Nanobody variants against a Clostridium cAMP-binding domain

The nanobody covers a surface of strands and loops where exposed hydrophobic side chains lie beside a stretch rich in acidic residues. This surface belongs to a Clostridium cAMP-binding domain, of the kind found in CRP and in the regulatory subunits of cAMP-dependent protein kinases. All structures and mutational effects described here come from computation, with none measured by experiment.

Target sequence: MEEYLEVLQKCSIFKGMENEYIKNILKEKNYKIVNYNKGDIIAIEDSECEYIGIVLSGSVEIENIYESGRSLTIQRFIEGSTFGEAIVFSTRKTYPATVMASVKSNIMFIPNNTIVELCSSDKNFLWNFMSLLSEKVLMINNKMKIISLSSIRQKLAKFILEQVNIQKSEKIKLNVNKKELAEYLGIQRPSLSRELIRMQEDGILESNKNEINVLDMNALKEIMCK

Starting nanobody: QVQLQESGGGLVQPGGSLRLSCAASGFTLSDYNMYWVRQAPEKGLEWVSTINVPLDFNYYKESVKGRFTVSRDNAKNTLYLQMNSLKPEDAAQYYCATLRSSDGGLVMGYRGQGTQVTVSS

Predicted complex (target, then binder):
Amino acid sequence: MEEYLEVLQKCSIFKGMENEYIKNILKEKNYKIVNYNKGDIIAIEDSECEYIGIVLSGSVEIENIYESGRSLTIQRFIEGSTFGEAIVFSTRKTYPATVMASVKSNIMFIPNNTIVELCSSDKNFLWNFMSLLSEKVLMINNKMKIISLSSIRQKLAKFILEQVNIQKSEKIKLNVNKKELAEYLGIQRPSLSRELIRMQEDGILESNKNEINVLDMNALKEIMCK
Amino acid sequence: QVQLQESGGGLVQPGGSLRLSCAASGFTLSDYNMYWVRQAPEKGLEWVSTINVPLDFNYYKESVKGRFTVSRDNAKNTLYLQMNSLKPEDAAQYYCATLRSSDGGLVMGYRGQGTQVTVSS
């Protein structure tokens, strides 16, 4: 466990905690660390979810299929990410899709009753867990608002404005590739690419593989007023 | 070299019981998550239960929960599926297997030839 304290410190449920604090609250708690090879199944669709998972190393993917039959929304969880937290305390408690290791990975599993114990005994952990769930609700709400927008330009503008606020910078770094971004926005990848080029030609932004730099914040905000 | 052999299937009346066995050779069952899956005629593969070794938990499809129980005997390198209160919809070819995810679906890694369970009304 000690070799993973730095990763745990990056995890939202341990936000603001020092390594020794994390070590102490997990001391003698019922958790497990499991190694997976590439392609190993972590949880099968419809199986019961009794744990929260934390990616200590490697990465984990979930597969979803949209109505079109050609699009998959792949949720990717990298080092420091959590999964299962939206399921483990729900009434149904089953995985809605199969979870698999996309590369060799180490996962920490914390049972639901251990999460309850931690929340009961440590107000910092309780606040972090509530914040994790709250931020996910806000993220889903924002995604629904983007999906309801009538134009690709508005969807991009809303996403970019959100990232500017989150990253506190007009140079935003993308954690996802263009295919994944298009799937998040509910649009086709060629349409995303064309619209980014058009917005760049209009002087609103500059785009490269991993970054978007806002050049005209007022123009970007004006897109949302239509 | 790796072999899994299922046995214990057969014909049973609704409400009856069967105990399936899966004997492994060429690898140690306690080193893998093991699965019971089933396939009815002209249907896809259906997950039934998981023996999760690292987490020391067994998981069940909702429709069999409370009726089916998995267990293992490490000394015999054998898995078991105890099936009680059998229903016509449980009739299928049953396999014990390792599972992997590949190209948007579940595939069996190591597996046996299966054992047939028939439930007649």

Residues are numbered sequentially along each chain, without an antibody numbering scheme. Every mutation is in the nanobody, and each mutant is compared with its parent, the best design up to that point.

L55D, in CDR2, is predicted to bind worse than the starting design. The leucine rests against target K32, Y51 and F109, and its backbone hydrogen bonds to that tyrosine. With aspartate, the nanobody has no reliable placement on the target. The likely cause is that a short, charged side chain loses nonpolar contact and is costly to strip of water beside aromatic rings.

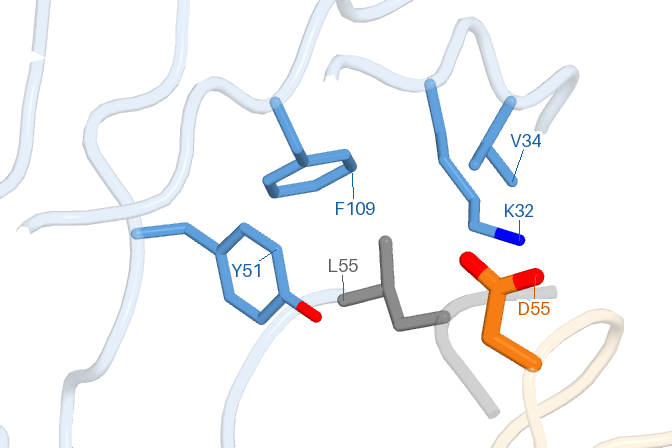
L55D, overlaid on the parent's pose near target K32, V34, Y51 and F109, with the old side chain gray, the new one orange and target residues blue. The close-ups each come from a single predicted structure, whose polar contacts are dashed; a bond that most other predictions lack is treated as absent in the text.

With M108D, in CDR3, the modelled interface deteriorates. The methionine has no consistent contact with the target, yet the mutant's binding position is uncertain. Direct contacts do not explain the loss.

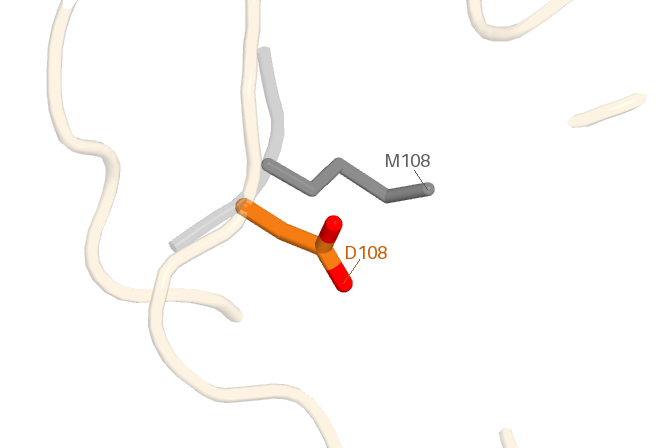
M108D, with no target residue near enough to be drawn.

The CDR2 double mutant P54Q and L55I is a poorer predicted binder. In the parent, P54 lies against target V34 while L55 covers target K32, Y51 and F109; the mutant gives no dependable complex. Glutamine removes proline's backbone constraint and isoleucine branches closer to the backbone than leucine, so either could disturb the fit.

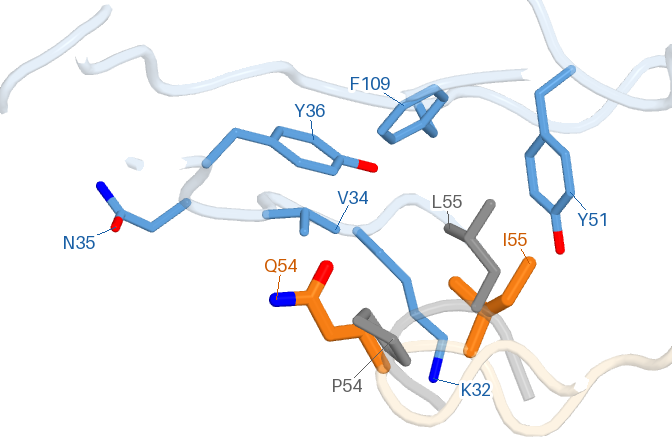
P54Q and L55I, overlaid on the parent's pose near target K32, V34, Y51 and F109.

N33L, in CDR1, is predicted to be harmful. The asparagine only grazes target I41, and the leucine mutant cannot be placed with confidence. So small a contact leaves the cause unclear, but a nearby isoleucine is evidently no guarantee that a hydrophobic replacement will suit.

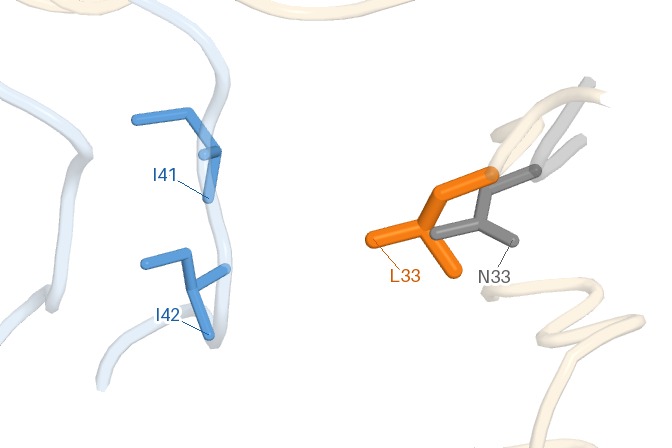
N33L beside target I41 and I42.

G104R, in CDR3, is predicted to bind about as well as the parent. Glycine makes no lasting contact here, and arginine merely brushes target G69. The long side chain seems to find room but no useful partner, and it is not kept.

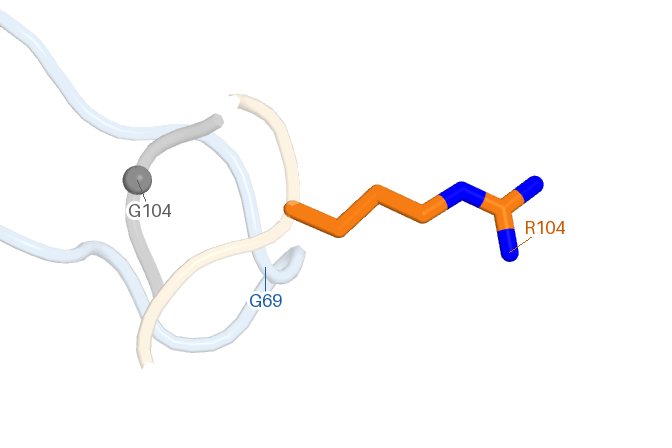
G104R near target G69, with the parent overlaid on the mutant's pose.

Combining F57Y and Y59W in CDR2 gives a poorer predicted binder. The parent's F57 lightly touches target E50 and Y51, and its Y59 sits against target E48. Both aromatic side chains grow, and the resulting complex is too uncertain for its contacts to be read. The loss cannot be assigned to either mutation alone.

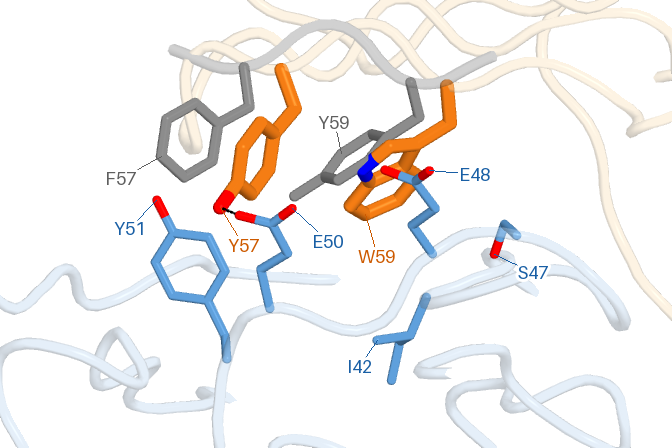
F57Y and Y59W with target I42, S47, E48, E50 and Y51.

The P54D mutant is predicted to bind worse. It replaces the CDR2 proline that meets target V34, and no well-defined binding mode emerges. Both mutants with a polar residue here fare badly, which suggests that proline's nonpolar ring or its hold on the loop shape matters.

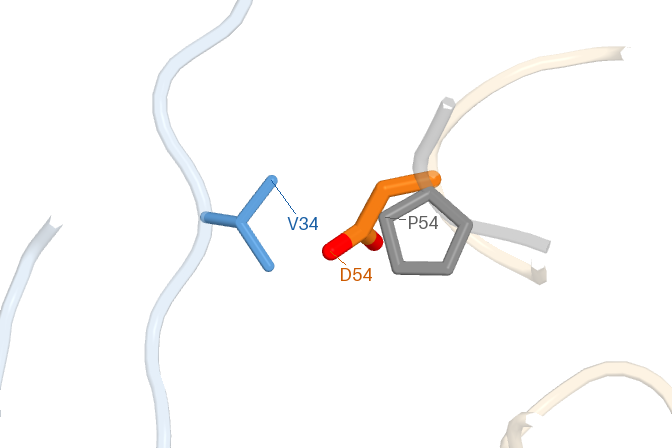
P54D, overlaid on the parent's pose beside target V34.

R100Q, in CDR3, is predicted to be harmless, though it brings no gain. Arginine hydrogen bonds to the backbone of target K38, lies against target G39 and forms a salt bridge with target D40. Glutamine keeps the glycine contact and hydrogen bonds to the aspartate, so a neutral polar group appears sufficient. The starting design remains the parent.

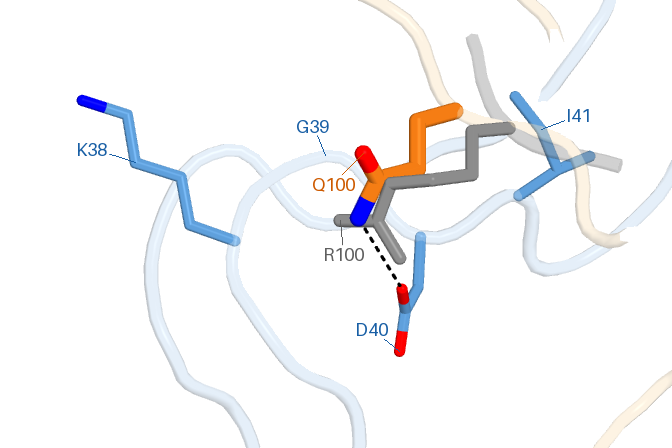
R100Q beside target K38, G39, D40 and I41.

F57K, in CDR2, is a far better predicted binder. Where phenylalanine only skims target E50 and Y51, lysine forms a salt bridge with E50. The gain probably comes from exchanging an underused ring for a flexible, positive side chain that complements the target's acidic loop. This mutant becomes the parent.

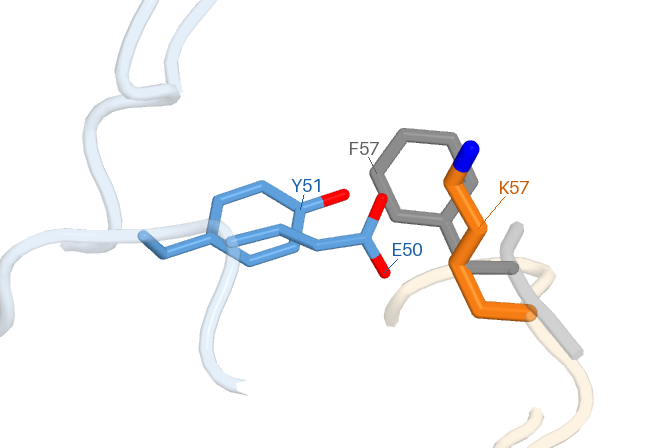
F57K beside target E50 and Y51.

When Y35M in CDR1 is paired with R100M in CDR3, the modelled interface deteriorates sharply. In this parent, Y35 leans on target I44, while R100 has only glancing contact with target G39 and I41. The mutant has no trustworthy position on the target. Since position 100 tolerates glutamine, suspicion falls on the lost tyrosine ring, but methionine also lacks glutamine's polar end, and neither mutation is tested alone.

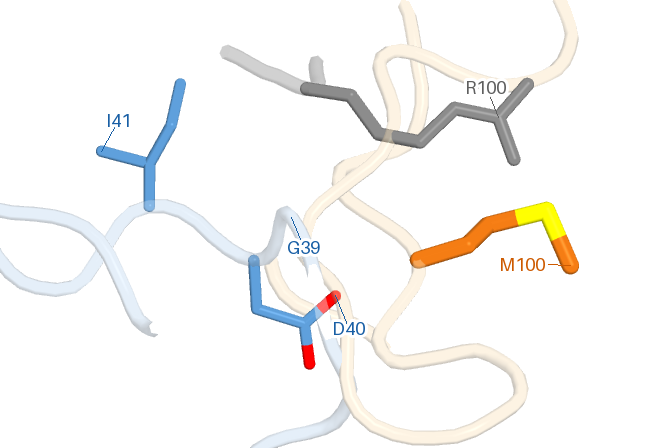
R100M from the double mutant, overlaid on the parent's pose near target G39, D40 and I41.

Together, N52D in CDR2 and S101I in CDR3 are predicted to be helpful. Residue 52 just reaches target I42 both before and after. At 101, isoleucine keeps the backbone hydrogen bond with target G39 and the contact with target M100, and trades serine's hydrogen bond to target E63 for packing against target I41, E63 and I65. Nanobody L106 also gains contact with target I65. Fuller coverage of this largely nonpolar patch is the plausible explanation, although a contribution from N52D cannot be excluded. Both mutations are carried forward.

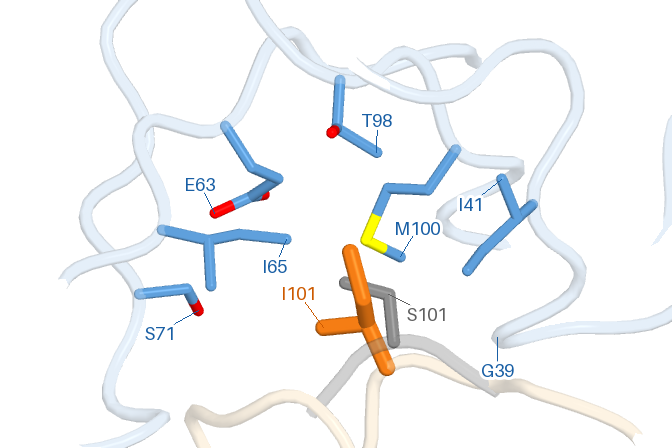
S101I among target G39, I41, E63, I65 and M100.

Y59K, in CDR2, leaves predicted binding essentially unchanged. Tyrosine contacts target S47 and E48, whereas lysine retains only the serine contact and forms no salt bridge. Placing a positive charge near the acidic loop is apparently not enough in itself, and the parent keeps its tyrosine.

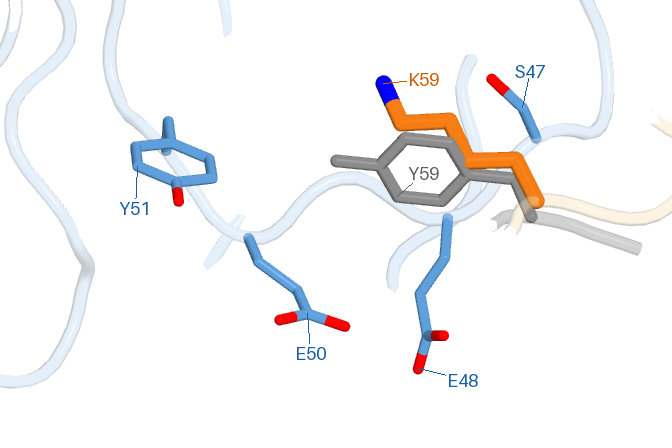
Y59K near target S47, E48, E50 and Y51.

A mutant carrying D56Y in CDR2 and I101Y in CDR3 is predicted to bind worse. Either residue at 56 makes only marginal contact with target K32. Y101 retains the backbone bond to target G39 and the contact with target M100, hydrogen bonds to target E63 and reaches target T98, but gives up packing against target I41 and I65.

Other nanobody residues shift too. L55 gains contact with target K32 as P54 loses its backbone hydrogen bond to it, and L106 moves from target I65 to I41, losing its backbone bond with target G69. The bulky ring at 101 may be displacing CDR3, though the effect of D56Y is not separated from it.

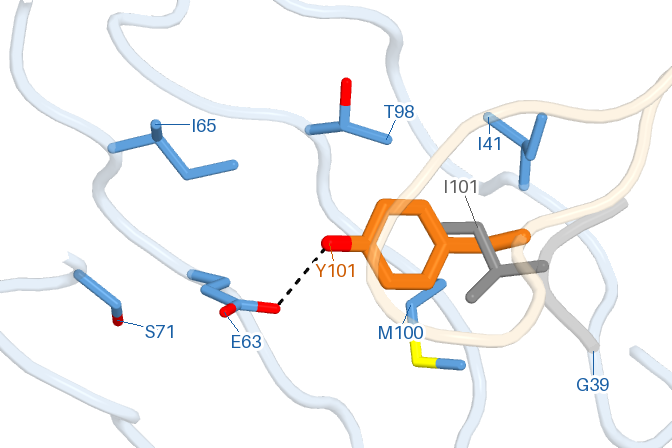
I101Y among target G39, I41, E63, I65, T98 and M100.

With Y59W in CDR2 and G105R in CDR3, the modelled interface improves. Tryptophan keeps the contacts with target S47 and E48 and extends to target E50 and Y51. G105 scarcely meets target G69, R70 and S71, whereas arginine lies along the first two and hydrogen bonds to the backbone of target S68. These additions seem to outweigh the nearby like charge of target R70 and the loss of contact between nanobody I101 and target I41.

Both mutations enter the parent, and neither can take sole credit. Y59W also appears in the poorer predicted binder with F57Y, so the accompanying residues matter.

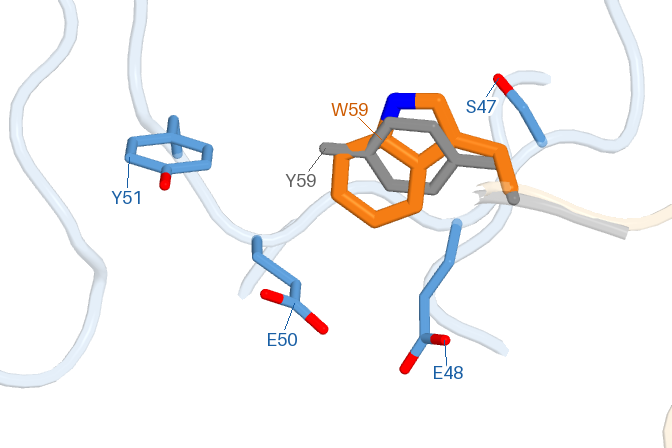
Y59W beside target S47, E48, E50 and Y51.

R100K is neither a better nor a poorer predicted binder. In the current parent, this CDR3 arginine again bonds to the backbone of target K38, touches target G39 and pairs with target D40. Lysine keeps only the glycine contact, suggesting that the polar interactions add little net benefit. The parent is retained.

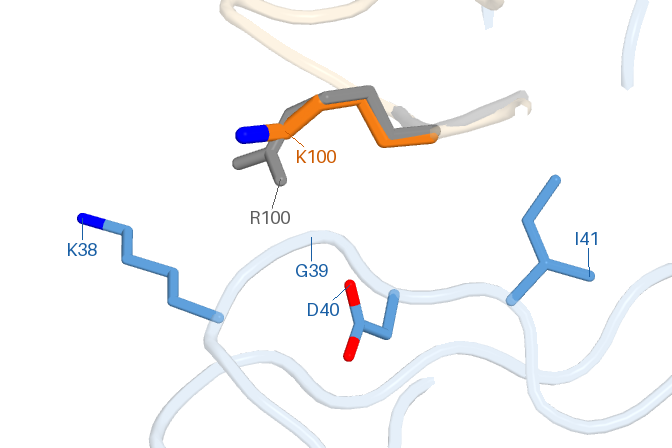
R100K beside target K38, G39, D40 and I41.

R100Q, made on this same parent, is again predicted to be harmless and is not adopted. Glutamine rests on target G39, this time without a hydrogen bond to target D40. The charge appears dispensable, perhaps because water competes well for these polar groups.

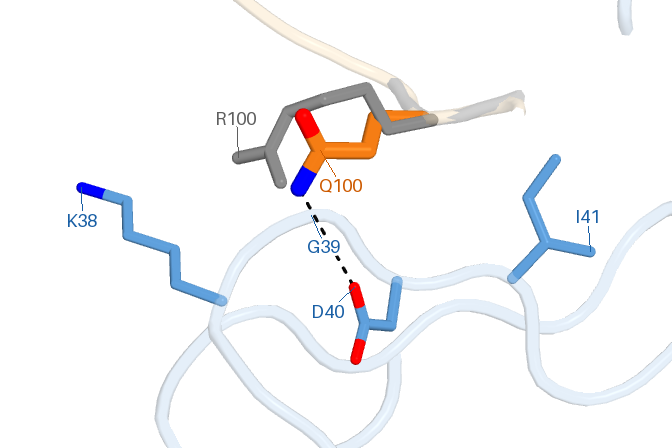
R100Q in the later parent, with target K38, G39, D40 and I41.

The best design overall carries N52D, F57K, Y59W, S101I and G105R. It is a far better predicted binder than the starting design, and its interface is modelled with confidence.

Final nanobody: QVQLQESGGGLVQPGGSLRLSCAASGFTLSDYNMYWVRQAPEKGLEWVSTIDVPLDKNWYKESVKGRFTVSRDNAKNTLYLQMNSLKPEDAAQYYCATLRISDGRLVMGYRGQGTQVTVSS

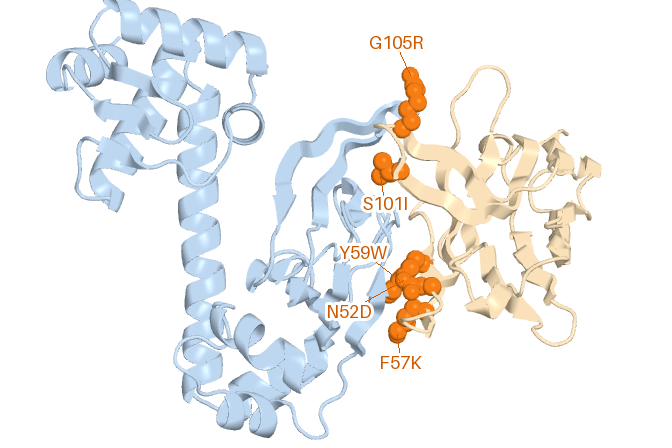
The final complex, with the target pale blue, the nanobody pale orange and the side chains that differ from the start as orange spheres.

The predictions favor a binder that meets the target's acidic loop with well-placed positive charges. Lysine at 57, paired with target E50, has the clearest support, and framework K61 and K65 form further salt bridges with target D46 and E48. Alongside them, W47 and W59 lay broad rings against the same loop. Proline at 54 and leucine at 55 suit the nonpolar surface of target V34, Y51 and F109.

In CDR3, the favored designs have isoleucine at 101 against target E63, I65 and M100, and the best adds arginine at 105 along target S68 to R70, although each comes as half of a pair. Backbone hydrogen bonds from nanobody residues 101, 104 and 106 reach target G39, S71 and G69, respectively. Position 100 accepts arginine, lysine or glutamine. The predictions argue against aspartate at 54, 55 or 108 and leucine at 33. They also disfavor, as pairs, P54Q with L55I, F57Y with Y59W, D56Y with I101Y, and especially Y35M with R100M.